The target was bacterial holo-[acyl-carrier-protein] synthase: MRVKCGVDIIEISRVQKSIDNLGVSFLNKIFTEKEIEYCEKKGKSRYEHYAARFAVKEAVFKAISKTLEDKYSISWKNIETTNDEQGRPRVEITNINNNIIEDIDISISHCKEYAIANAVVVLNN

The starting design was an 88-residue minibinder: SKLEKIDKLIDEAAEKTKKVDFDDESQSKKKKEAFEAIEKAFKAMAEGKLSKEEKQKFLDKVLDKILDRVFSATLDILDALEEIVLKN

Predicted complex (target, then binder):
Amino acid sequence: MRVKCGVDIIEISRVQKSIDNLGVSFLNKIFTEKEIEYCEKKGKSRYEHYAARFAVKEAVFKAISKTLEDKYSISWKNIETTNDEQGRPRVEITNINNNIIEDIDISISHCKEYAIANAVVVLNN
Amino acid sequence: SKLEKIDKLIDEAAEKTKKVDFDDESQSKKKKEAFEAIEKAFKAMAEGKLSKEEKQKFLDKVLDKILDRVFSATLDILDALEEIVLKN
Repeated sequence: MRVKCGVDIIEISRVQKSIDNLGVSFLNKIFTEKEIEYCEKKGKSRYEHYAARFAVKEAVFKAISKTLEDKYSISWKNIETTNDEQGRPRVEITNINNNIIEDIDISISHCKEYAIANAVVVLNN
Repeated sequence: SKLEKIDKLIDEAAEKTKKVDFDDESQSKKKKEAFEAIEKAFKAMAEGKLSKEEKQKFLDKVLDKILDRVFSATLDILDALEEIVLKN
């Protein structure tokens, strides 16, 4: 059993700046429809939720990229954050060999200025 | 044409990023060369006096061809895009 982790911390204002300047082009490149719907429902606080999901994608990529034969076959939308009935974040990864990853979990935290995400991945042998 | 030059510069920047692991601290020289190619494309876009539609076309191409390759450098690249292309 092998365990990999990744962490990413980002300034919420940098993600906000990209959303404000690039609009739907940036949103549709990085985020899934489900992620956009979730974040937009947060109104004025949407940027911290976008930043958190961006950080999840970065953290997960860091955790798995060295295991992939071609790390560039996976894109931003292939790492999708959803929330369960209790509001807890979950992550789904697509466009990879399903036999590579046994399990994955994430954690998200933020304050006024920063969002941080951590990913822990259990690899199959 | 001016548009063909910009298009080619974006393609060249994308090719240089293919060979770089932006998460590998030992590849600083390759990262610098890739970033310089990206900035060269952005400067050409800024100087091109592009229509709104032309600018949007090249922005979409940058997002499609480059951002999937740069991962941890993505916000740095977007900062450069915003500074070089969108503020001018």

The site combined a hydrophobic surface, including target I10, L22, F26, F54, F61 and W76, with the positive charges of target R14, K17, K29 and K71. The binder covered it with helices 3 and 4 and the loop between them, while an earlier loop reached target K71 and Y72. All structures and outcomes described here were computed rather than measured, and real binding may differ.

The first design, F71W/L75M, changed a loop phenylalanine that lay against target F61 and W76 and a helix 4 leucine that touched target I10, R14 and F54. In this variant, the predicted interaction was greatly strengthened, and both replacements were carried forward. M75 kept the leucine's partners, while W71 added target K57, Y72, I74, S75 and I79. Nearby, binder L67 gained contact with target K29, and binder D68 with target S75. The larger indole ring probably filled this aromatic region more completely, although its effect was not isolated.

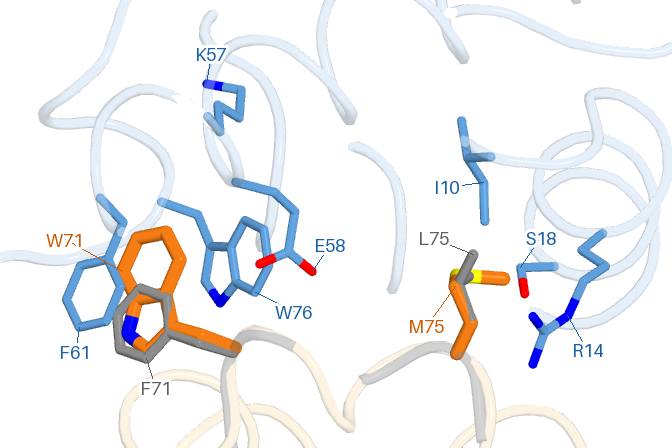
F71W/L75M is shown with old side chains in gray, new ones in orange, and target residues, including I10, R14, F61 and W76, in blue. In every panel, a dashed line is a polar contact in that particular model; the discussion ignores those that don't recur across predictions.

W71F/E82M restored the smaller ring and replaced a helix 4 glutamate that touched target N21, formed a salt bridge with K17 and hydrogen-bonded to S18. The binder was then expected to grip more loosely than the best design so far. F71 retreated to target F61 and W76, and M82 kept the glutamate's neighbours without its polar bonds. Either loss could have contributed.

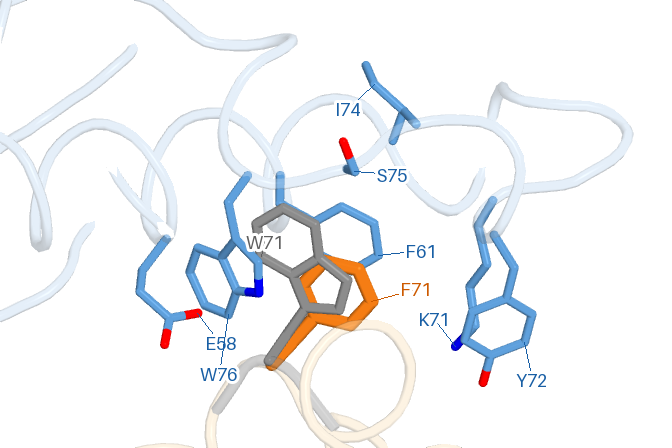
W71F is shown beside target F61, Y72, I74, S75 and W76.

D23G/L59D altered a loop aspartate that grazed target F61 and a helix 3 leucine that rested on target L22. The result was a large loss in predicted affinity. G23 had no lasting contact, and D59 remained against target L22. A carboxylate is a poor partner for leucine, and glycine may also have loosened the loop.

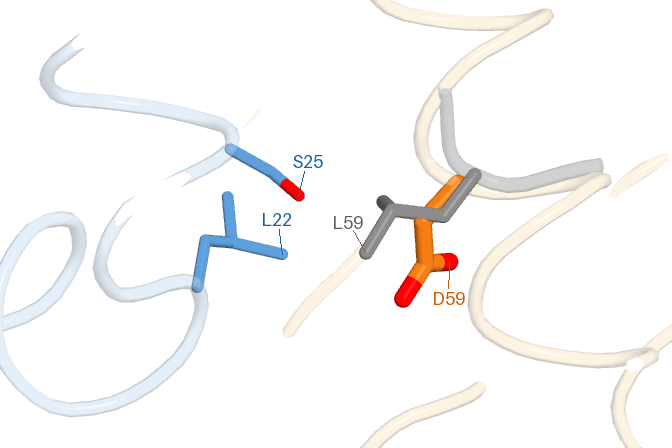
L59D is shown with target L22 and S25.

L59K/L67A replaced the same leucine beside target L22, along with another in helix 3 that touched target K29 and made a backbone hydrogen bond to W76. Modelled binding deteriorated. K59 only brushed target N21 and L22, and A67 scarcely reached target W76. Helix 3 had probably lost useful nonpolar surface at one or both positions.

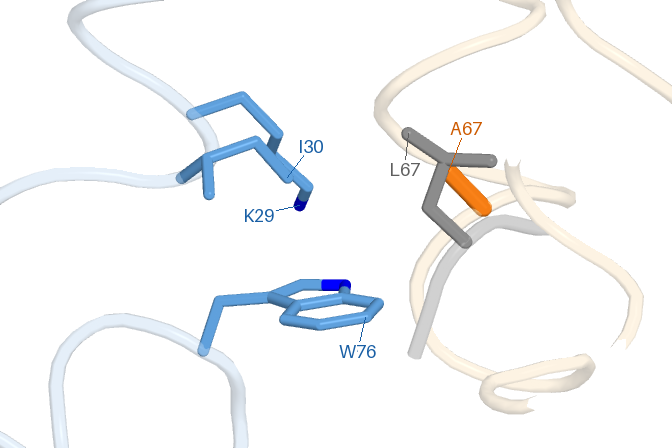
L67A is shown near target K29, I30 and W76.

V20T/E82V changed a loop valine at the edge of target Y72 and the glutamate that engaged target K17, S18 and N21. The predicted interaction was strengthened, and this became the best design so far, with both replacements joining F71W/L75M. T20 remained marginal, while V82 gave up the polar bonds and lay against target K17, N21 and L22. Binder D23 also gained a salt bridge to target K71. Compact nonpolar packing may have been worth more than the glutamate's bonds, though T20 could have helped through its loop.

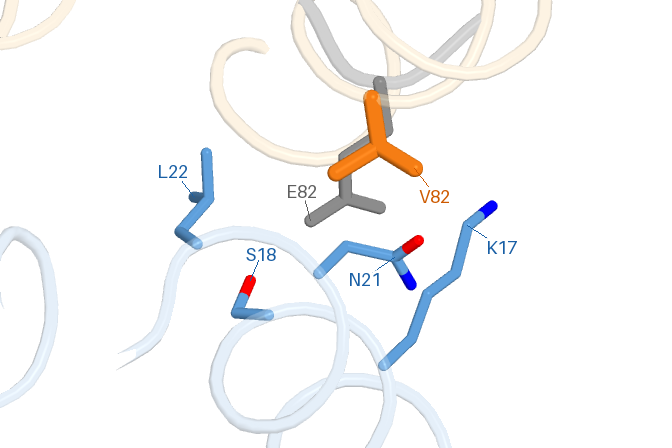
E82V is shown among target K17, S18, N21 and L22.

S72N/V82N replaced a loop serine that skimmed target E58 and the new valine on target K17, N21 and L22. With these changes, the binder was predicted to hold the target far more loosely. N72 touched target K62 and made a backbone hydrogen bond to E58, while N82 hydrogen-bonded to target S18 and N21 but left L22. The added bonds probably did not repay the cost of stripping water from the amides and losing nonpolar contact.

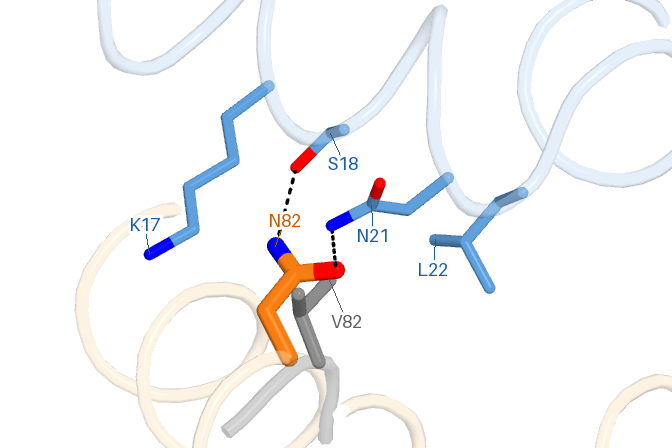
V82N is shown with target K17, S18, N21 and L22.

F22M/K87G changed a loop phenylalanine that hardly reached target Y72 and a helix 4 lysine with no stable partner. There was essentially no change in computed affinity. Both new residues stayed similarly peripheral, which probably explains the tolerance, although neighbouring loop contacts shifted.

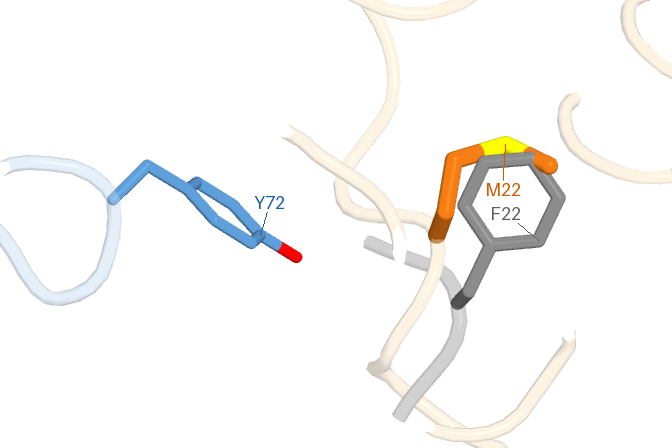
F22M is shown beside target Y72.

Q27E/M75L altered a loop glutamine outside the interface and the methionine on target I10, R14 and F54. Predicted binding remained comparable. E27 found no partner, while L75 kept the methionine's contacts and added target V15 and a backbone hydrogen bond to R14. Leucine apparently served as well as methionine, pointing to W71 as the source of the first gain.

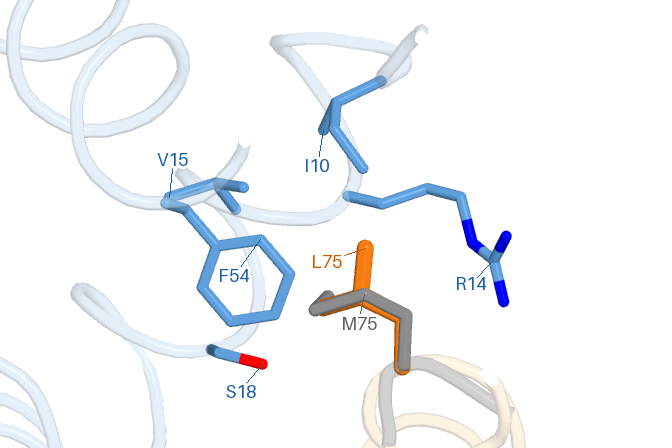
M75L is shown with target I10, R14, V15 and F54.

M75L/K87A made the same replacement on that patch and shortened the unengaged lysine in helix 4. The modelled interaction was preserved. L75 made the same added contacts, and A87 had no lasting ones. This again suggested that either hydrophobic side chain sufficed at position 75.

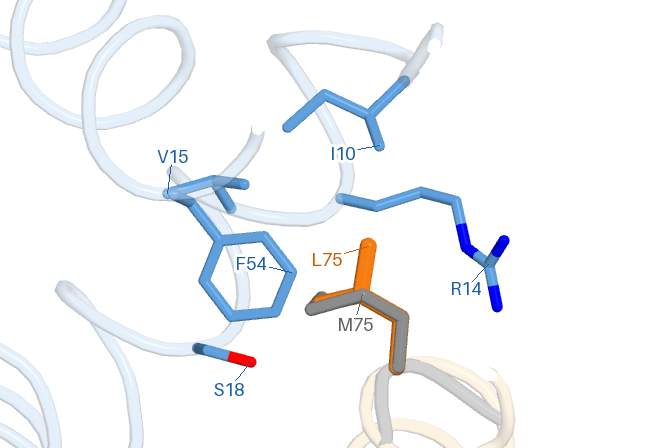
M75L is shown amid target I10, R14, V15, S18 and F54.

W71F/V82K replaced the tryptophan spanning target K57, F61, I74, S75, W76 and I79, together with the valine on target K17, N21 and L22. The expected grip was much looser than that of the best design so far. F71 touched only target F61 and Y72. K82 hydrogen-bonded to target S18 and the R14 backbone but lost L22. Reduced ring coverage and a positive charge near target R14 and K17 were both plausible causes.

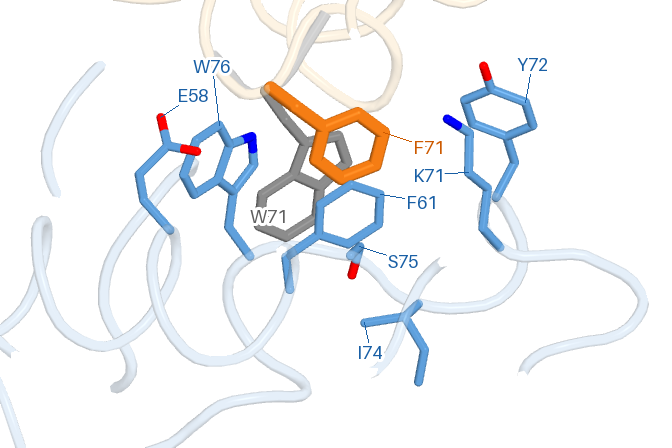
W71F is shown near target F61, Y72, S75 and W76.

L59M/M75V changed a leucine that by now only grazed target L22 and the methionine on target I10, R14 and F54. Predicted affinity was about the same. Each new residue kept its predecessor's partners, suggesting that exact shape mattered little among these nonpolar side chains.

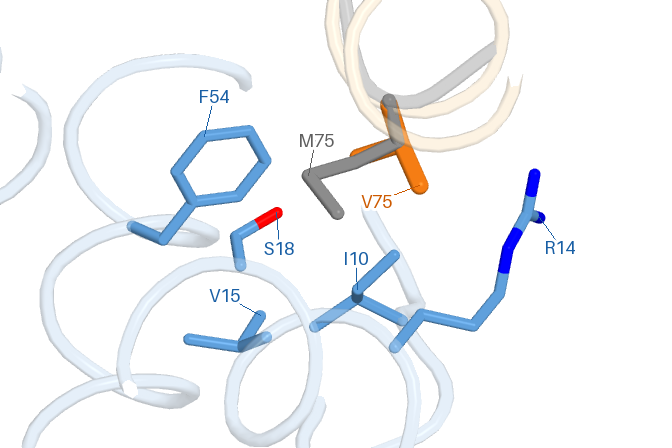
M75V is shown with target I10, R14 and F54.

Q56E/L63E replaced two helix 3 residues that met target S25, the glutamine through a hydrogen bond and the leucine through packing. Computed binding deteriorated sharply. E56 lost contact, while E63 hydrogen-bonded to target S25 and lay against K29. Partly burying a charge where leucine had been was probably costly, even beside a lysine, and the lost glutamine bond may have added to the cost.

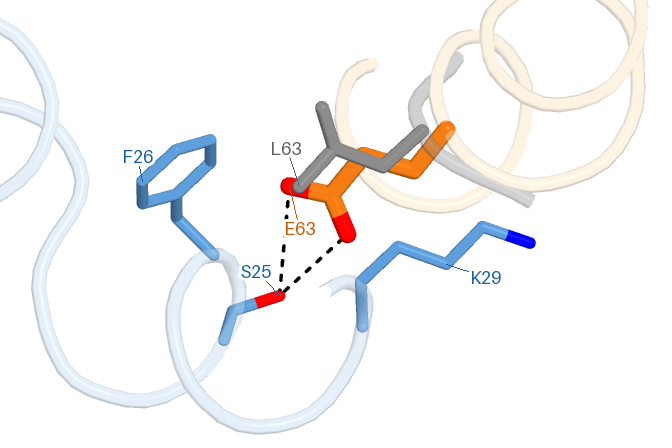
L63E is shown beside target S25, F26 and K29.

L67F/K87E changed the leucine that met target K29 and W76, along with the free lysine in helix 4. The predicted interaction was maintained. F67 kept the backbone hydrogen bond to target W76 but left K29, and binder D68 parted from target S75. E87 formed a salt bridge with target K17. These changes may have cancelled, or each may have mattered little.

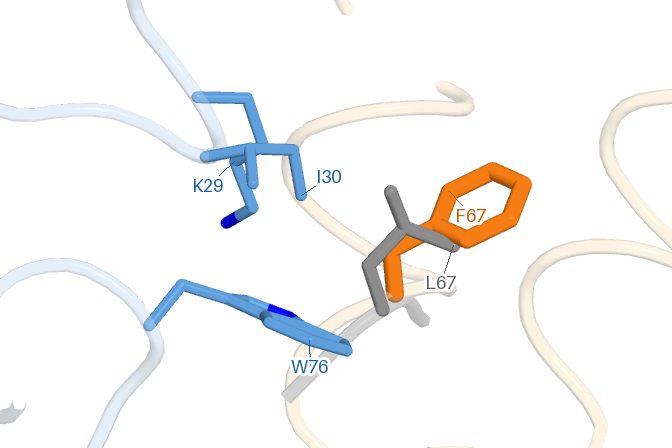
L67F is shown with target K29, I30 and W76.

L63V/L67R replaced the helix 3 leucines resting on target S25 and K29, respectively. The binder was then expected to grip far less tightly. V63 met target K29, and R67 lay on target W76 without the backbone hydrogen bond. Binder D68 lost its salt bridge to target K29 and its hold on S75. A positive charge near that lysine may have disrupted the network, although the shorter valine could also have contributed.

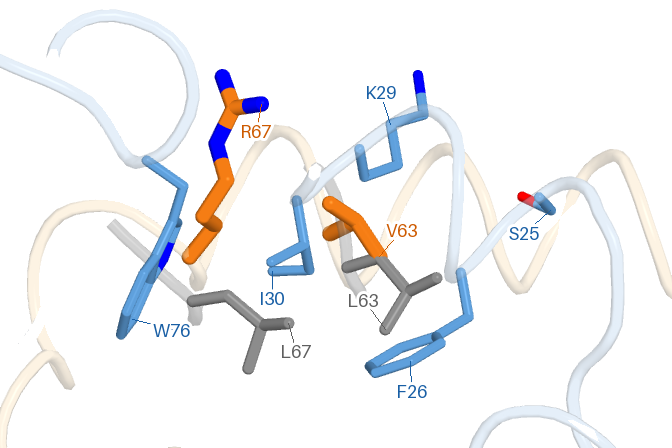
L63V/L67R is shown near target S25, F26, K29 and W76.

D21K/D68K reversed two charges: the loop aspartate paired with target K71, and the helix 3 aspartate that engaged target K29 and S75. A large loss in modelled affinity followed. K21 had no steady partner, and K68 only brushed target W76. Binder D64 took over the salt bridge to target K29, but this apparently could not offset placing lysines near the target's own.

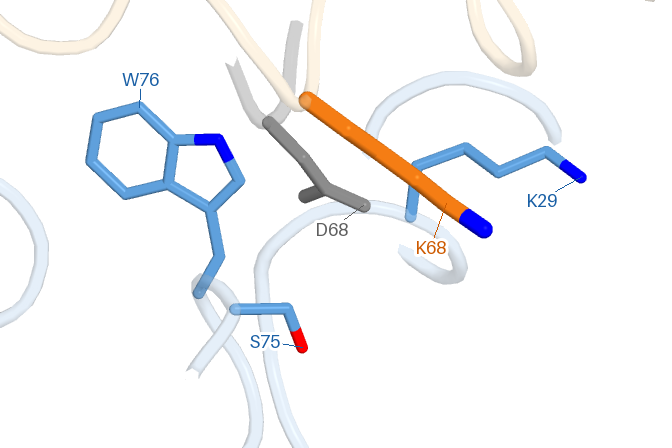
D68K is shown with target K29, S75 and W76.

L78Y/D79E enlarged two helix 4 residues, a leucine on target F26 and an aspartate paired with target R14. Predicted binding deteriorated. Y78 reached target L22 and I30 as well as F26, and E79 kept the salt bridge, but binder D60 lost its hydrogen bond to target S25. The added bulk may have shifted helix 3, though the contacts gave no clear explanation.

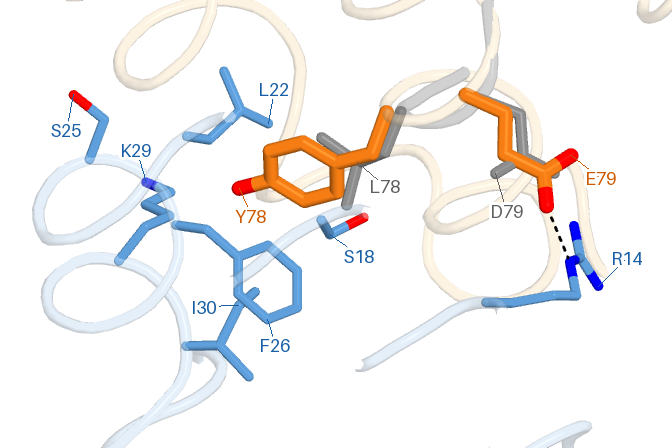
L78Y/D79E is shown among target R14, L22, F26 and I30.

S72E/L81F replaced the loop serine at the margin of target E58 and a helix 4 leucine on target L22. The computed interaction was preserved. E72 made a backbone hydrogen bond to target E58, and F81 stayed on target L22, where it probably supplied much the same nonpolar contact as leucine.

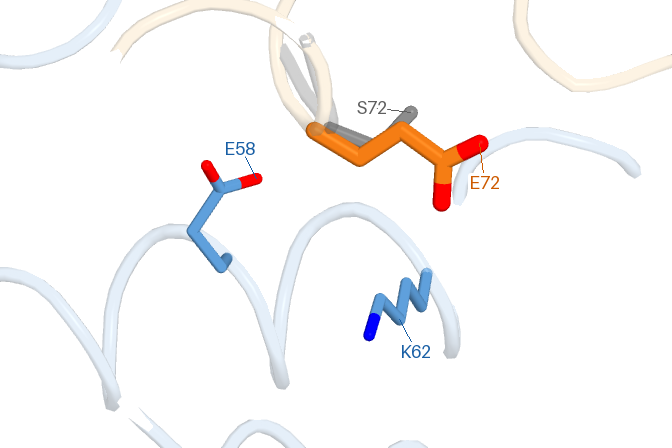
S72E is shown beside target E58 and K62.

The best design overall carried V20T/F71W/L75M/E82V and was predicted to bind far better than the starting design: SKLEKIDKLIDEAAEKTKKTDFDDESQSKKKKEAFEAIEKAFKAMAEGKLSKEEKQKFLDKVLDKILDRVWSATMDILDALVEIVLKN

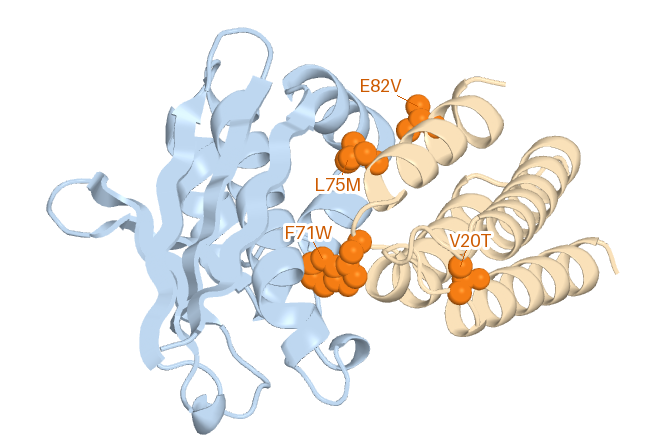
The final complex is shown with the target in pale blue, the binder in pale orange, and the side chains changed from the start as orange spheres.

Against this target, the predictions favored a broad aromatic anchor flanked by nonpolar packing and acidic partners for the target's positive charges. Because replacements came in pairs, the role of each position remains an inference. Tryptophan suited binder position 71, spreading across the region around target F61 and W76. In helix 4, valine was favored at 82, beside target L22, and leucine at 78, on target F26. Position 75 accepted methionine, leucine or valine, and 81 accepted leucine or phenylalanine. In helix 3, the favored designs kept Q56 and L63 beside target S25 and sizeable hydrophobic residues at 59 and 67. They also kept binder D21 and D68 opposite target K71 and K29, and binder D76 and D79 opposite target R14. Binder positions 22, 27 and 87 tolerated the replacements tried.

The predictions argued against shrinking the ring at 71, placing charges at 59, 63 or 67, putting asparagine or lysine at 82, and reversing the charges at 21 and 68. Additional contacts or hydrogen bonds alone did not ensure higher predicted affinity, particularly when polar groups displaced nonpolar packing.